The target is a bacterial DUF3108 domain-containing protein, or possibly one domain of it: MKYCWTITMVLTLASTLVWAQAKDFGDEPLYDFVCGYYQVIGRLPDSDQLYSGKVEFKLSGNQLEVVRLIGKHRVKGIGRIETATPDKIKVLRVHFRSKDKDYEATYLIGSDLDNHGRLTGYVYLKGGGTKAPGLEALFIEQKGVEGIPRR

The starting design is a 93-residue minibinder: MSEEEKERFARLMREFLESSEKYEEELGVDVSEIKRIFDENPELIVRAFFREGWSVENIIDIVEYAKNSGEEFAQLFLLVLADVLEKYREERR

Modelled complex:
């Protein structure tokens, strides 16, 4: 992280441009892209336990509301588009709590959106200590063929 | 499913199952049995996923994804497929 070049720019015009780009202009299309209803398959971290179900991402203010319905368990979480590492890769980071454990899922969405309707990623227990991350693949449901059922 | 969707699903699933034989021992999945079930009645797999709440588009898409993905996600789908089929067949006993 030795090359944060923006800090050496000319203060007048560069400051104005940095401020404009620092406003959330870059992420709104990514939020629109990821919003929707998905079918999910997955495996828990450090486990052979498989699951399938549904996940919804819905924009609420400056973040996503996340609802997961896995088997009989309905779980709420939050999601944000974040820039991961110095490589500047955009990811969808989701936090949720299930069965007294806190999870963090990171889905790769990149700048290339050719995988429209699919998200893939890794699931970790928050707080570290995950040896084998969980896996998830999400497949969007077109036209809201199925919503997440209410109880 | 349309006839075109049925043909596409059948081709993708057959290709996936052939490529998945290498995972049989490591994962403890009887891929040969799944292939036999598929060859006898391809729609049985589709109906099993319908019971799990999957749409037609996503049943086809997940097979295509698994066939073209890396080893981790291919193995994940194979395990899910085996689980879904086992549950479905137990209900028909």
């Amino acid at each position: 992280m030795k090359y944060c070049w923006t800090i050496t720019m000319v203060l007048t015009l560069a400051s104005t441009l940095v401020w404009a780009q620092a406003k959330d202009f870059g992420d709104e299309p990514l939020y629109d892209f990821v919003c929707g209803y998905y079918q999910v398959i997955g495996r828990l971290p450090d486990s052979d336990q498989l699951y399938s179900g549904k996940v919804e991402f819905k924009l609420s203010g400056n973040q996503l509301e996340v609802v997961r319905l896995i088997g009989k368990h309905r779980v709420k979480g939050i999601g944000r588009i974040e820039t991961a590492t110095p490589d500047k890769i955009k990811v969808l980071r989701v936090h949720f709590r299930s069965k007294d454990k806190d999870y963090e899922a990171t889905y790769l969405i990149g700048s290339d959106l050719d995988n429209h309707g699919r998200l893939t990623g890794y699931v970790y227990l928050k707080g570290g200590g995950t040896k084998a991350p969980g896996l998830e693949a999400l497949f969007i449901e077109q036209k809201g063929v199925e919503g997440i059922p209410r109880r | 499913m349309s006839e075109e969707e049925k043909e596409r699903f059948a081709r993708l699933m057959r290709e996936f199952l052939e490529s998945s034989e290498k995972y049989e021992e490591e994962l403890g999945v009887d891929v040969s049995e799944i292939k036999r079930i598929f060859d006898e009645n391809p729609e049985l797999i589709v109906r099993a996923f319908f019971r799990e709440g999957w749409s037609v588009e996503n049943i086809i898409d997940i097979v295509e994804y698994a066939k073209n993905s890396g080893e981790e996600f291919a193995q994940l789908f194979l395990l899910v497929l085996a689980d879904v089929l086992e549950k479905y067949r137990e209900e028909r006993r």

The site lies mostly on the target's beta strands. Ile41, Leu50, Leu135, Ala137 and Phe139 offer nonpolar surface, while Gln39, Arg118, Thr120 and Tyr122 offer polar groups. The binder meets them with helices 4 and 5 and a loop. All structures and outcomes here are computed, and none is measured. Each variant is built on the baseline, the best design so far, and compared with it.

We begin with tryptophan in place of the binder's Tyr65, asparagine in place of Phe73 and leucine in place of Phe77. Tyr65, on helix 4, rests against target Arg118, Thr120 and Phe139. On helix 5, Phe73 covers target Leu135 and Ala137, and Phe77 grazes target Ile41. The predicted interaction loses much of its strength against the baseline. No reliable bound arrangement emerges. A polar amide may cover Leu135 poorly, but the three effects cannot be separated.

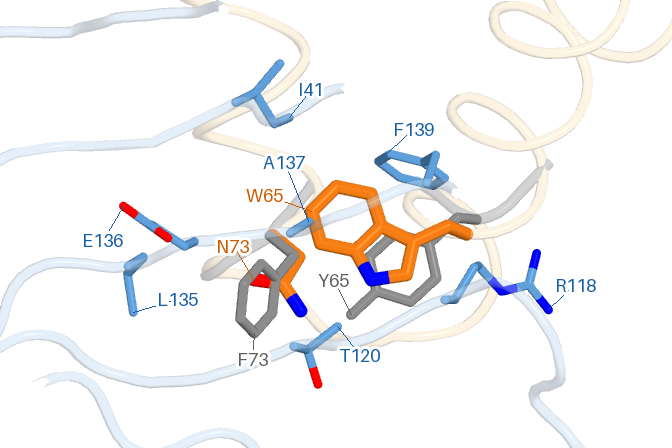
Tryptophan at 65 and asparagine at 73 are overlaid on the baseline pose near target Thr120, Leu135 and Phe139, with old side chains gray, new ones orange and target residues blue. Throughout, dashed lines are the polar contacts of just the one model drawn; the text follows the consensus of the predictions, so the two can differ.

Next comes serine in place of Asp61, with alanine in place of Asp83. Asp61, on helix 4, forms a salt bridge with target Arg118 and leans on target Phe139, while Asp83, on helix 5, has no lasting contact. The pair improves predicted binding and enters the baseline. Ser61 only brushes target Asn115 and Phe139, and Ala83 brushes target Leu50. These contacts do not explain the gain, though shedding two carboxylates may lower the cost of removing water near nonpolar surface.

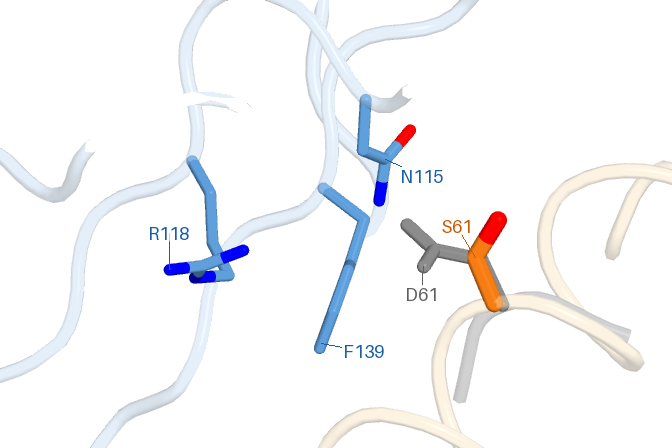
Serine in place of Asp61 is shown with target Asn115, Arg118 and Phe139.

Now take tryptophan in place of Tyr65 and asparagine in place of Ser69. Tyr65 lies against target Arg118, Thr120 and Phe139, and Ser69 sits in a loop without a steady partner. The prediction flags a possible affinity gain, and both mutations are carried forward. Trp65 covers target Thr120, Ala137 and Phe139, Asn69 stays free, and binder Asn58 gains a hydrogen bond to target His116. The broader ring plausibly suits this nonpolar patch, which suggests that the first variant suffered from its helix 5 mutations.

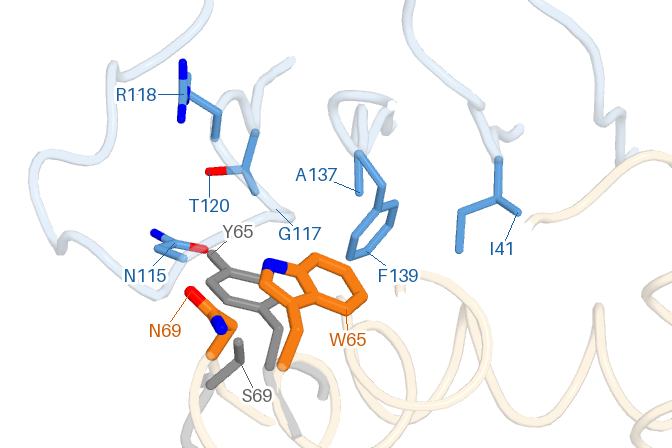
Tryptophan at 65 and asparagine at 69 are shown with target Arg118, Thr120, Ala137 and Phe139.

Consider glutamate in place of Asn58, leucine in place of Trp65 and glutamine in place of Leu76. Asn58, on helix 4, hydrogen bonds to target Gln39, His116 and the backbone of Phe139 and Ile140. Trp65 covers the patch just described, and Leu76, on helix 5, sits on target Ile41, Gly42 and Leu135. The modelled interaction is far weaker than the baseline's, with no dependable pose. Any of the three could contribute: glutamate lacks the amide's hydrogen bond donor, leucine covers less surface, and glutamine brings polarity to a nonpolar spot.

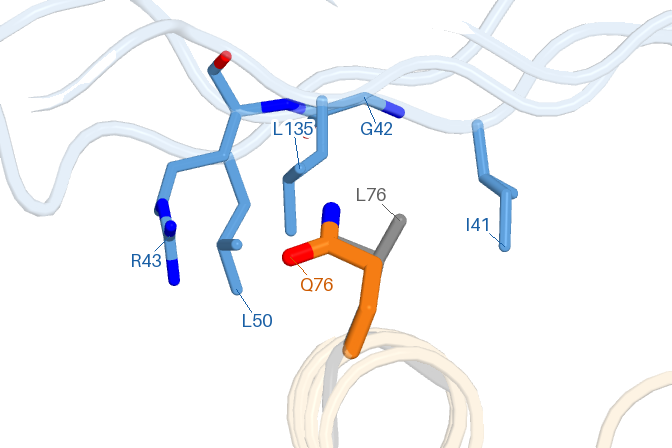
Glutamine in place of Leu76 is overlaid on the baseline pose beside target Ile41, Gly42 and Leu135.

Another variant has aspartate in place of Gly53 and lysine in place of Leu76. The loop residue Gly53 makes backbone hydrogen bonds to target Gln39 and Lys54, and Leu76 contacts target Ile41, Gly42 and Leu135. Together the mutations greatly weaken predicted binding, and the binder cannot be placed with confidence. The loop may need glycine's conformational freedom, and burying a lysine charge is probably costly.

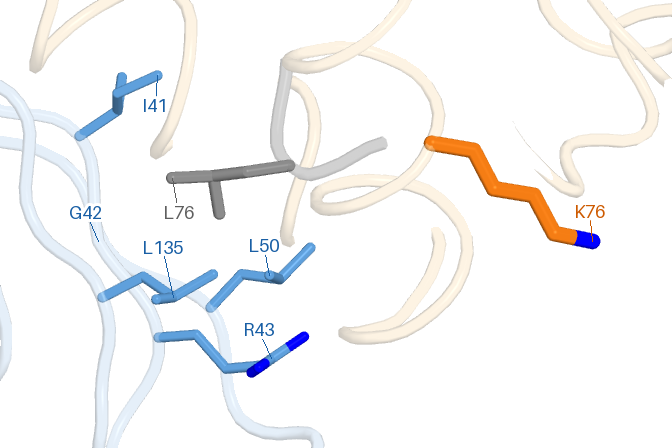
Lysine in place of Leu76 is overlaid on the baseline pose near target Ile41, Arg43 and Leu135.

We turn to proline in place of Ile62 and phenylalanine in place of Leu79. Ile62, on helix 4, presses against target Ile41 and Phe139, while Leu79, on helix 5, meets target Leu50. The calculation flags a possible large affinity loss and yields no trustworthy complex. Proline lacks the backbone NH that a helix uses, so it is the likelier cause, although the bulkier residue at 79 may matter too.

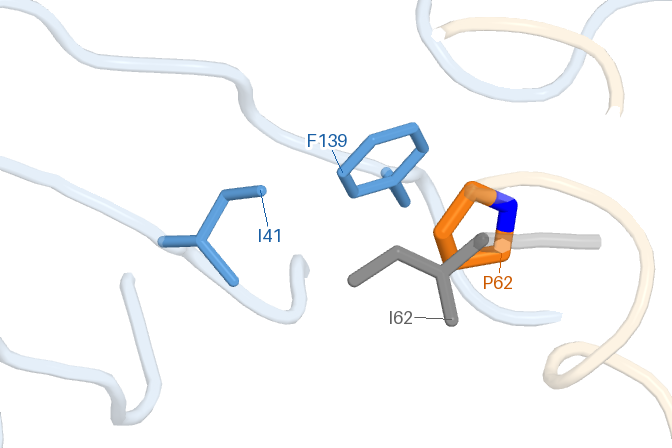
Proline in place of Ile62 is shown with target Ile41 and Phe139.

Suppose we put arginine in place of Ser61 and isoleucine in place of Leu76. Ser61 lightly touches target His116 and Phe139, and Leu76 lies over target Ile41, Gly42 and Leu135. The computed interaction falls far below the baseline's, and its geometry is uncertain. Arginine may crowd the interface or repel target Arg118. Isoleucine remains nonpolar, but it branches closer to the backbone and may fit differently.

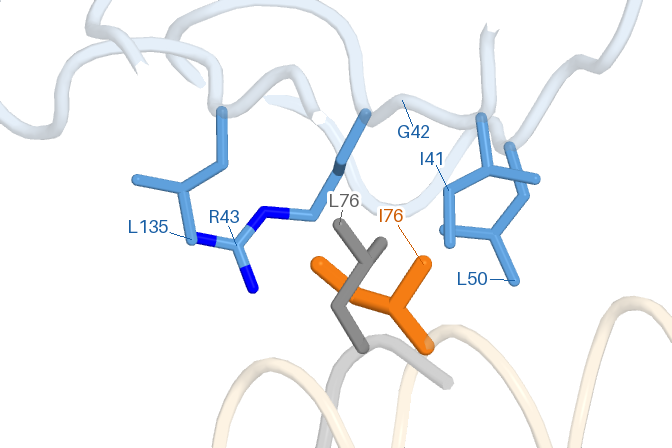
Isoleucine in place of Leu76 is shown with target Ile41, Gly42 and Leu135.

Next are phenylalanine in place of Trp65, aspartate in place of Glu72 and leucine in place of Val80. Trp65 covers target Thr120, Ala137 and Phe139. On helix 5, Glu72 hydrogen bonds to target Tyr122 and rests on target Leu135, while Val80 meets target Ile41. These mutations sharply weaken predicted binding. Phe65 and Leu80 keep the same partners, and binder Phe73 adds contact with target Glu136 and Ala137, but Asp72 only skims Tyr122 and Leu135. The shorter acid's lost hydrogen bond is one plausible cause, and the smaller ring at 65 is another.

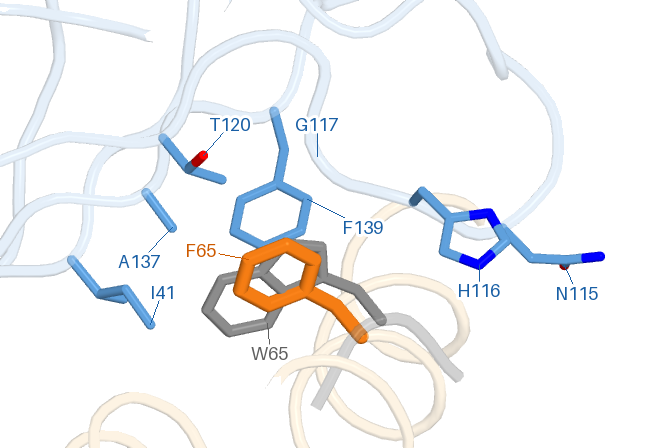
Phenylalanine in place of Trp65 is shown with target Thr120, Ala137 and Phe139.

Now consider lysine in place of Ser55 and tyrosine in place of Phe73. Ser55, in the loop, makes a backbone hydrogen bond to target Gln39, and Phe73 lies on target Thr120 and Leu135. The prediction points to a possible large drop in affinity. Lys55 keeps the backbone bond and reaches target Glu141. Tyr73 keeps Leu135 and hydrogen bonds to the backbone of target Gly121, but leaves Thr120. The new contacts do not account for the loss, although burying a hydroxyl may cost more than its bond repays.

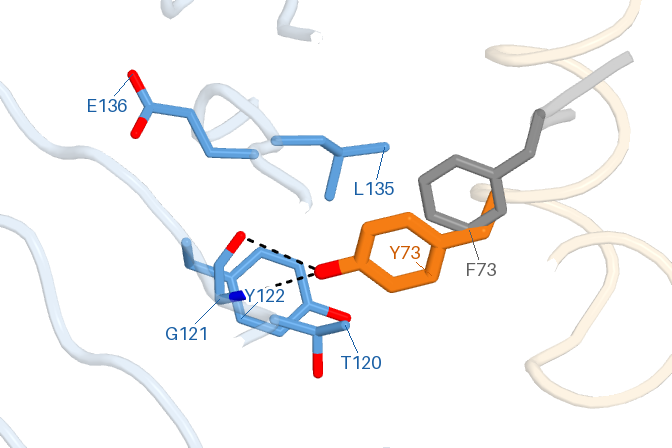
Tyrosine in place of Phe73 is shown with target Thr120, Gly121 and Leu135.

Take phenylalanine in place of Glu72 and alanine in place of Leu79. Glu72 bonds to target Tyr122 and touches target Leu135, while Leu79 contacts target Leu50. This variant's interaction is expected to be much weaker than the baseline's. Phe72 makes only glancing contact with Tyr122 and Leu135. Ala79 still meets Leu50, now joined by binder Val80. The missing hydrogen bond is again a suspect, along with alanine's smaller surface.

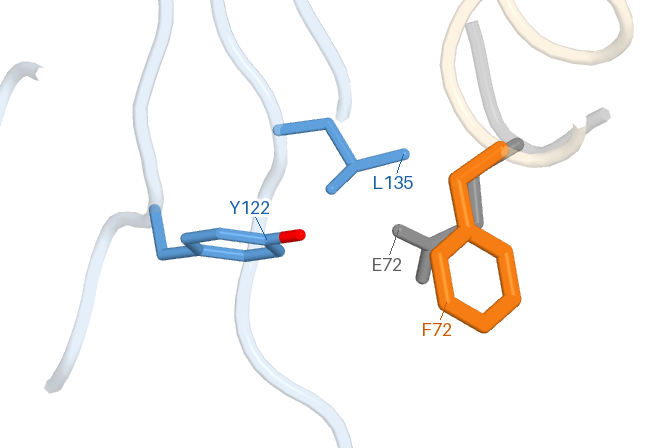
Phenylalanine in place of Glu72 is shown with target Tyr122 and Leu135.

The next variant has isoleucine in place of Ser61 and aspartate in place of Phe73. Ser61 grazes target His116 and Phe139, and Phe73 covers target Thr120 and Leu135. The pair greatly weakens modelled binding, leaving no reliable pose. A carboxylate is probably a poor substitute for a ring against Leu135, though isoleucine's share is unknown.

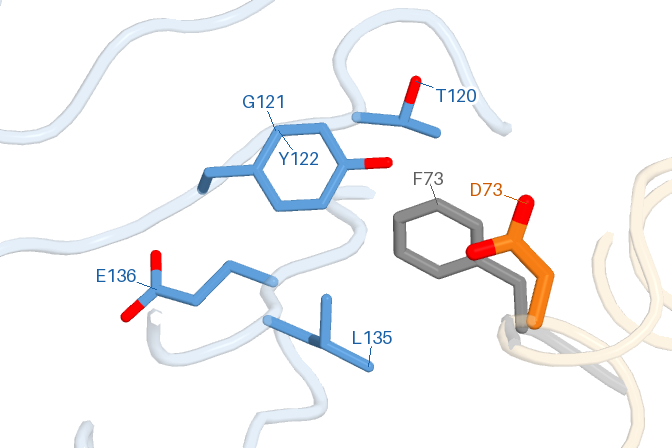
Aspartate in place of Phe73 is overlaid on the baseline pose near target Thr120, Leu135 and Glu136.

We move to alanine in place of Glu57 and histidine in place of Leu76. Glu57, on helix 4, brushes target His116 and Gln142, while Leu76 sits on target Ile41, Gly42 and Leu135. A possible large affinity loss is predicted. Ala57 has no steady partner. His76 keeps leucine's contacts and adds target Arg43, but binder Leu79 loses target Leu50. The polar ring may disturb the neighboring packing.

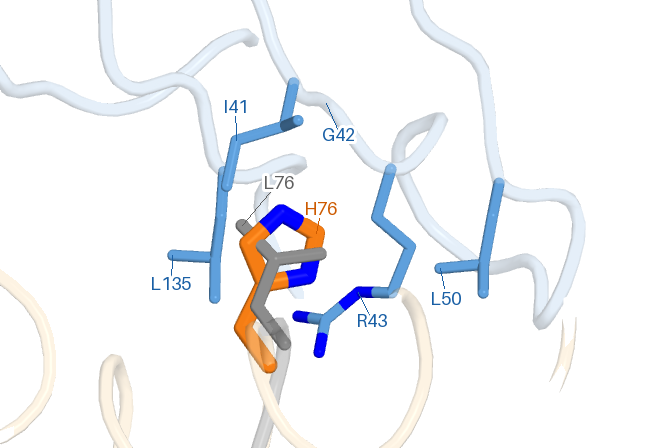
Histidine in place of Leu76 is shown with target Ile41, Arg43, Leu50 and Leu135.

Consider leucine in place of Ser55 and glutamate in place of Leu76. Ser55 has its backbone bond to target Gln39, and Leu76 its seat on target Ile41, Gly42 and Leu135. The predicted interaction loses a great deal of strength against the baseline, and no convincing complex forms. Charge on this nonpolar patch is a likely cause, although the loop mutation may contribute.

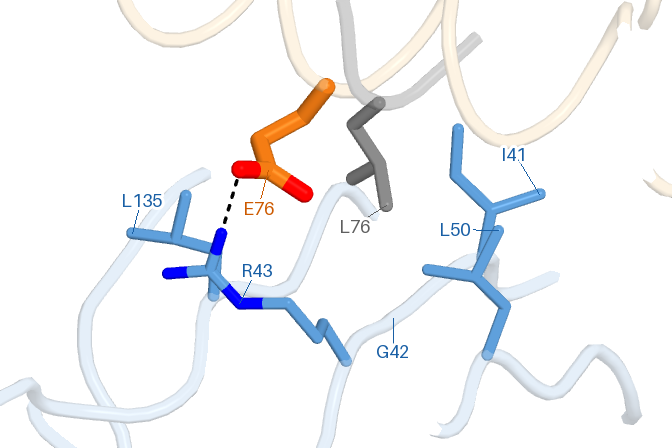
Glutamate in place of Leu76 is shown with target Ile41, Gly42 and Leu135.

Now put glutamate in place of the binder's Asp39, threonine in place of Val63 and lysine in place of Glu64. The first lies on helix 2 and the others on helix 4, and none steadily touches the target. The set improves predicted binding and becomes the baseline. Glu39 and Thr63 remain out of contact, while Lys64 just reaches target Asp114. Elsewhere, binder Glu52 gains a hydrogen bond to target Ser52, binder Ser61 gains one to target His116, and binder Phe77 settles on target Ile41. Charge reversal near Asp114 or a small shift in seating may help, but no single mutation can take the credit.

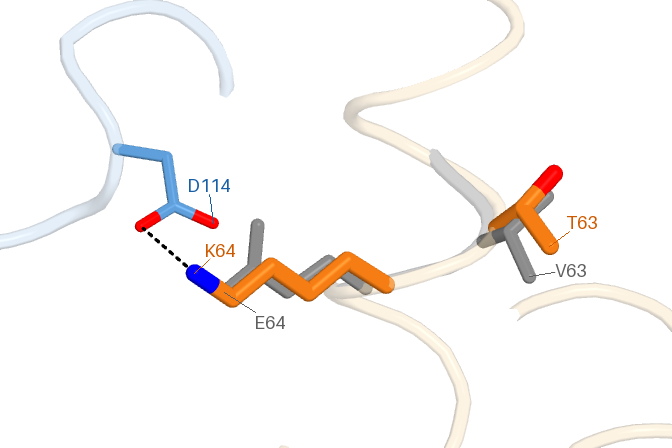
Lysine at 64 and threonine at 63 are shown with target Asp114.

Take aspartate in place of Glu57 and glutamate in place of Ala83. Glu57 now rests on target His116, and Ala83 grazes target Leu50. The prediction flags a possible affinity loss, so the baseline stands. Asp57 still meets His116 and Glu83 lies against Leu50, but binder Ser61 loses its hydrogen bond to His116. Either that loss or the return of an acid beside Leu50 could be responsible.

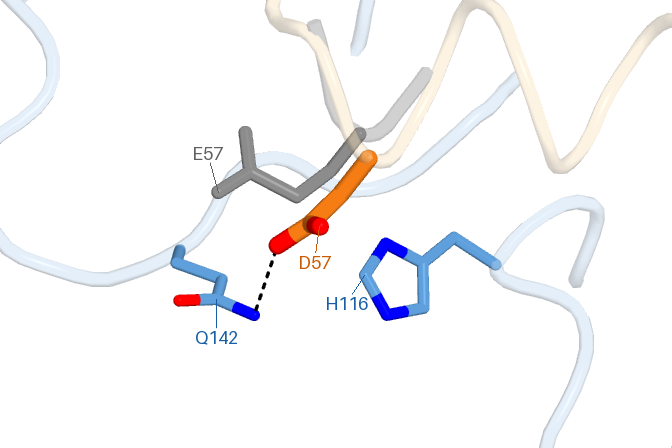
Aspartate in place of Glu57 is shown with target His116 and Gln142.

The best design overall carries Glu39, Ser61, Thr63, Lys64, Trp65, Asn69 and Ala83. It is predicted to bind far better than the start, with a confidently modelled interface: MSEEEKERFARLMREFLESSEKYEEELGVDVSEIKRIFEENPELIVRAFFREGWSVENIISITKWAKNNGEEFAQLFLLVLAAVLEKYREERR

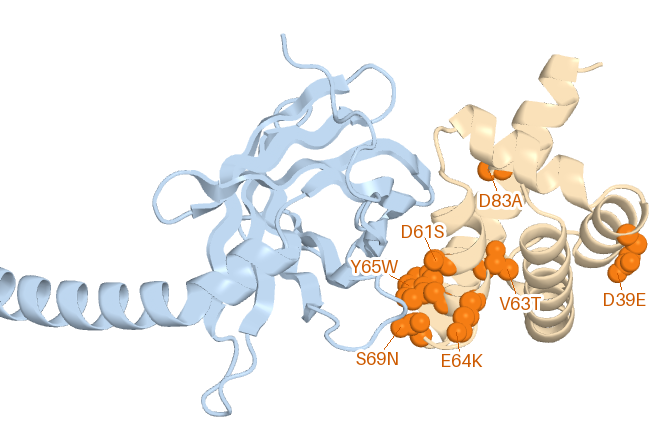
The final complex shows the target in pale blue and the binder in pale orange, with side chains that differ from the start as orange spheres.

What does this target want from a binder? The predictions favor nonpolar side chains over its strands: Trp54 and Ile62 on target Ile41 and Phe139, a broad tryptophan ring at 65 over target Thr120, Ala137 and Phe139, and Phe73 on target Thr120 and Leu135. Leu76 covers target Ile41, Gly42 and Leu135, with Phe77 and Val80 also on Ile41 and Leu79 on target Leu50.

Around this core, they favor polar groups with the right reach. The loop at Gly53 and Ser55 makes backbone bonds to target Gln39, and the Asn58 amide engages target Gln39, His116 and the backbone of Phe139 and Ile140. Glu72 reaches target Tyr122, Glu52 reaches target Ser52, and a small serine at 61 meets target His116. Lysine at 64 may complement target Asp114.

The predictions disfavor variants that replace Leu76, even with isoleucine, add polarity at 73, give up the Glu72 hydrogen bond or put proline at 62, and they lean against acids at 61 and 83. Because every variant combines mutations, these preferences are inferences, best supported where several variants agree, as at 73 and 76.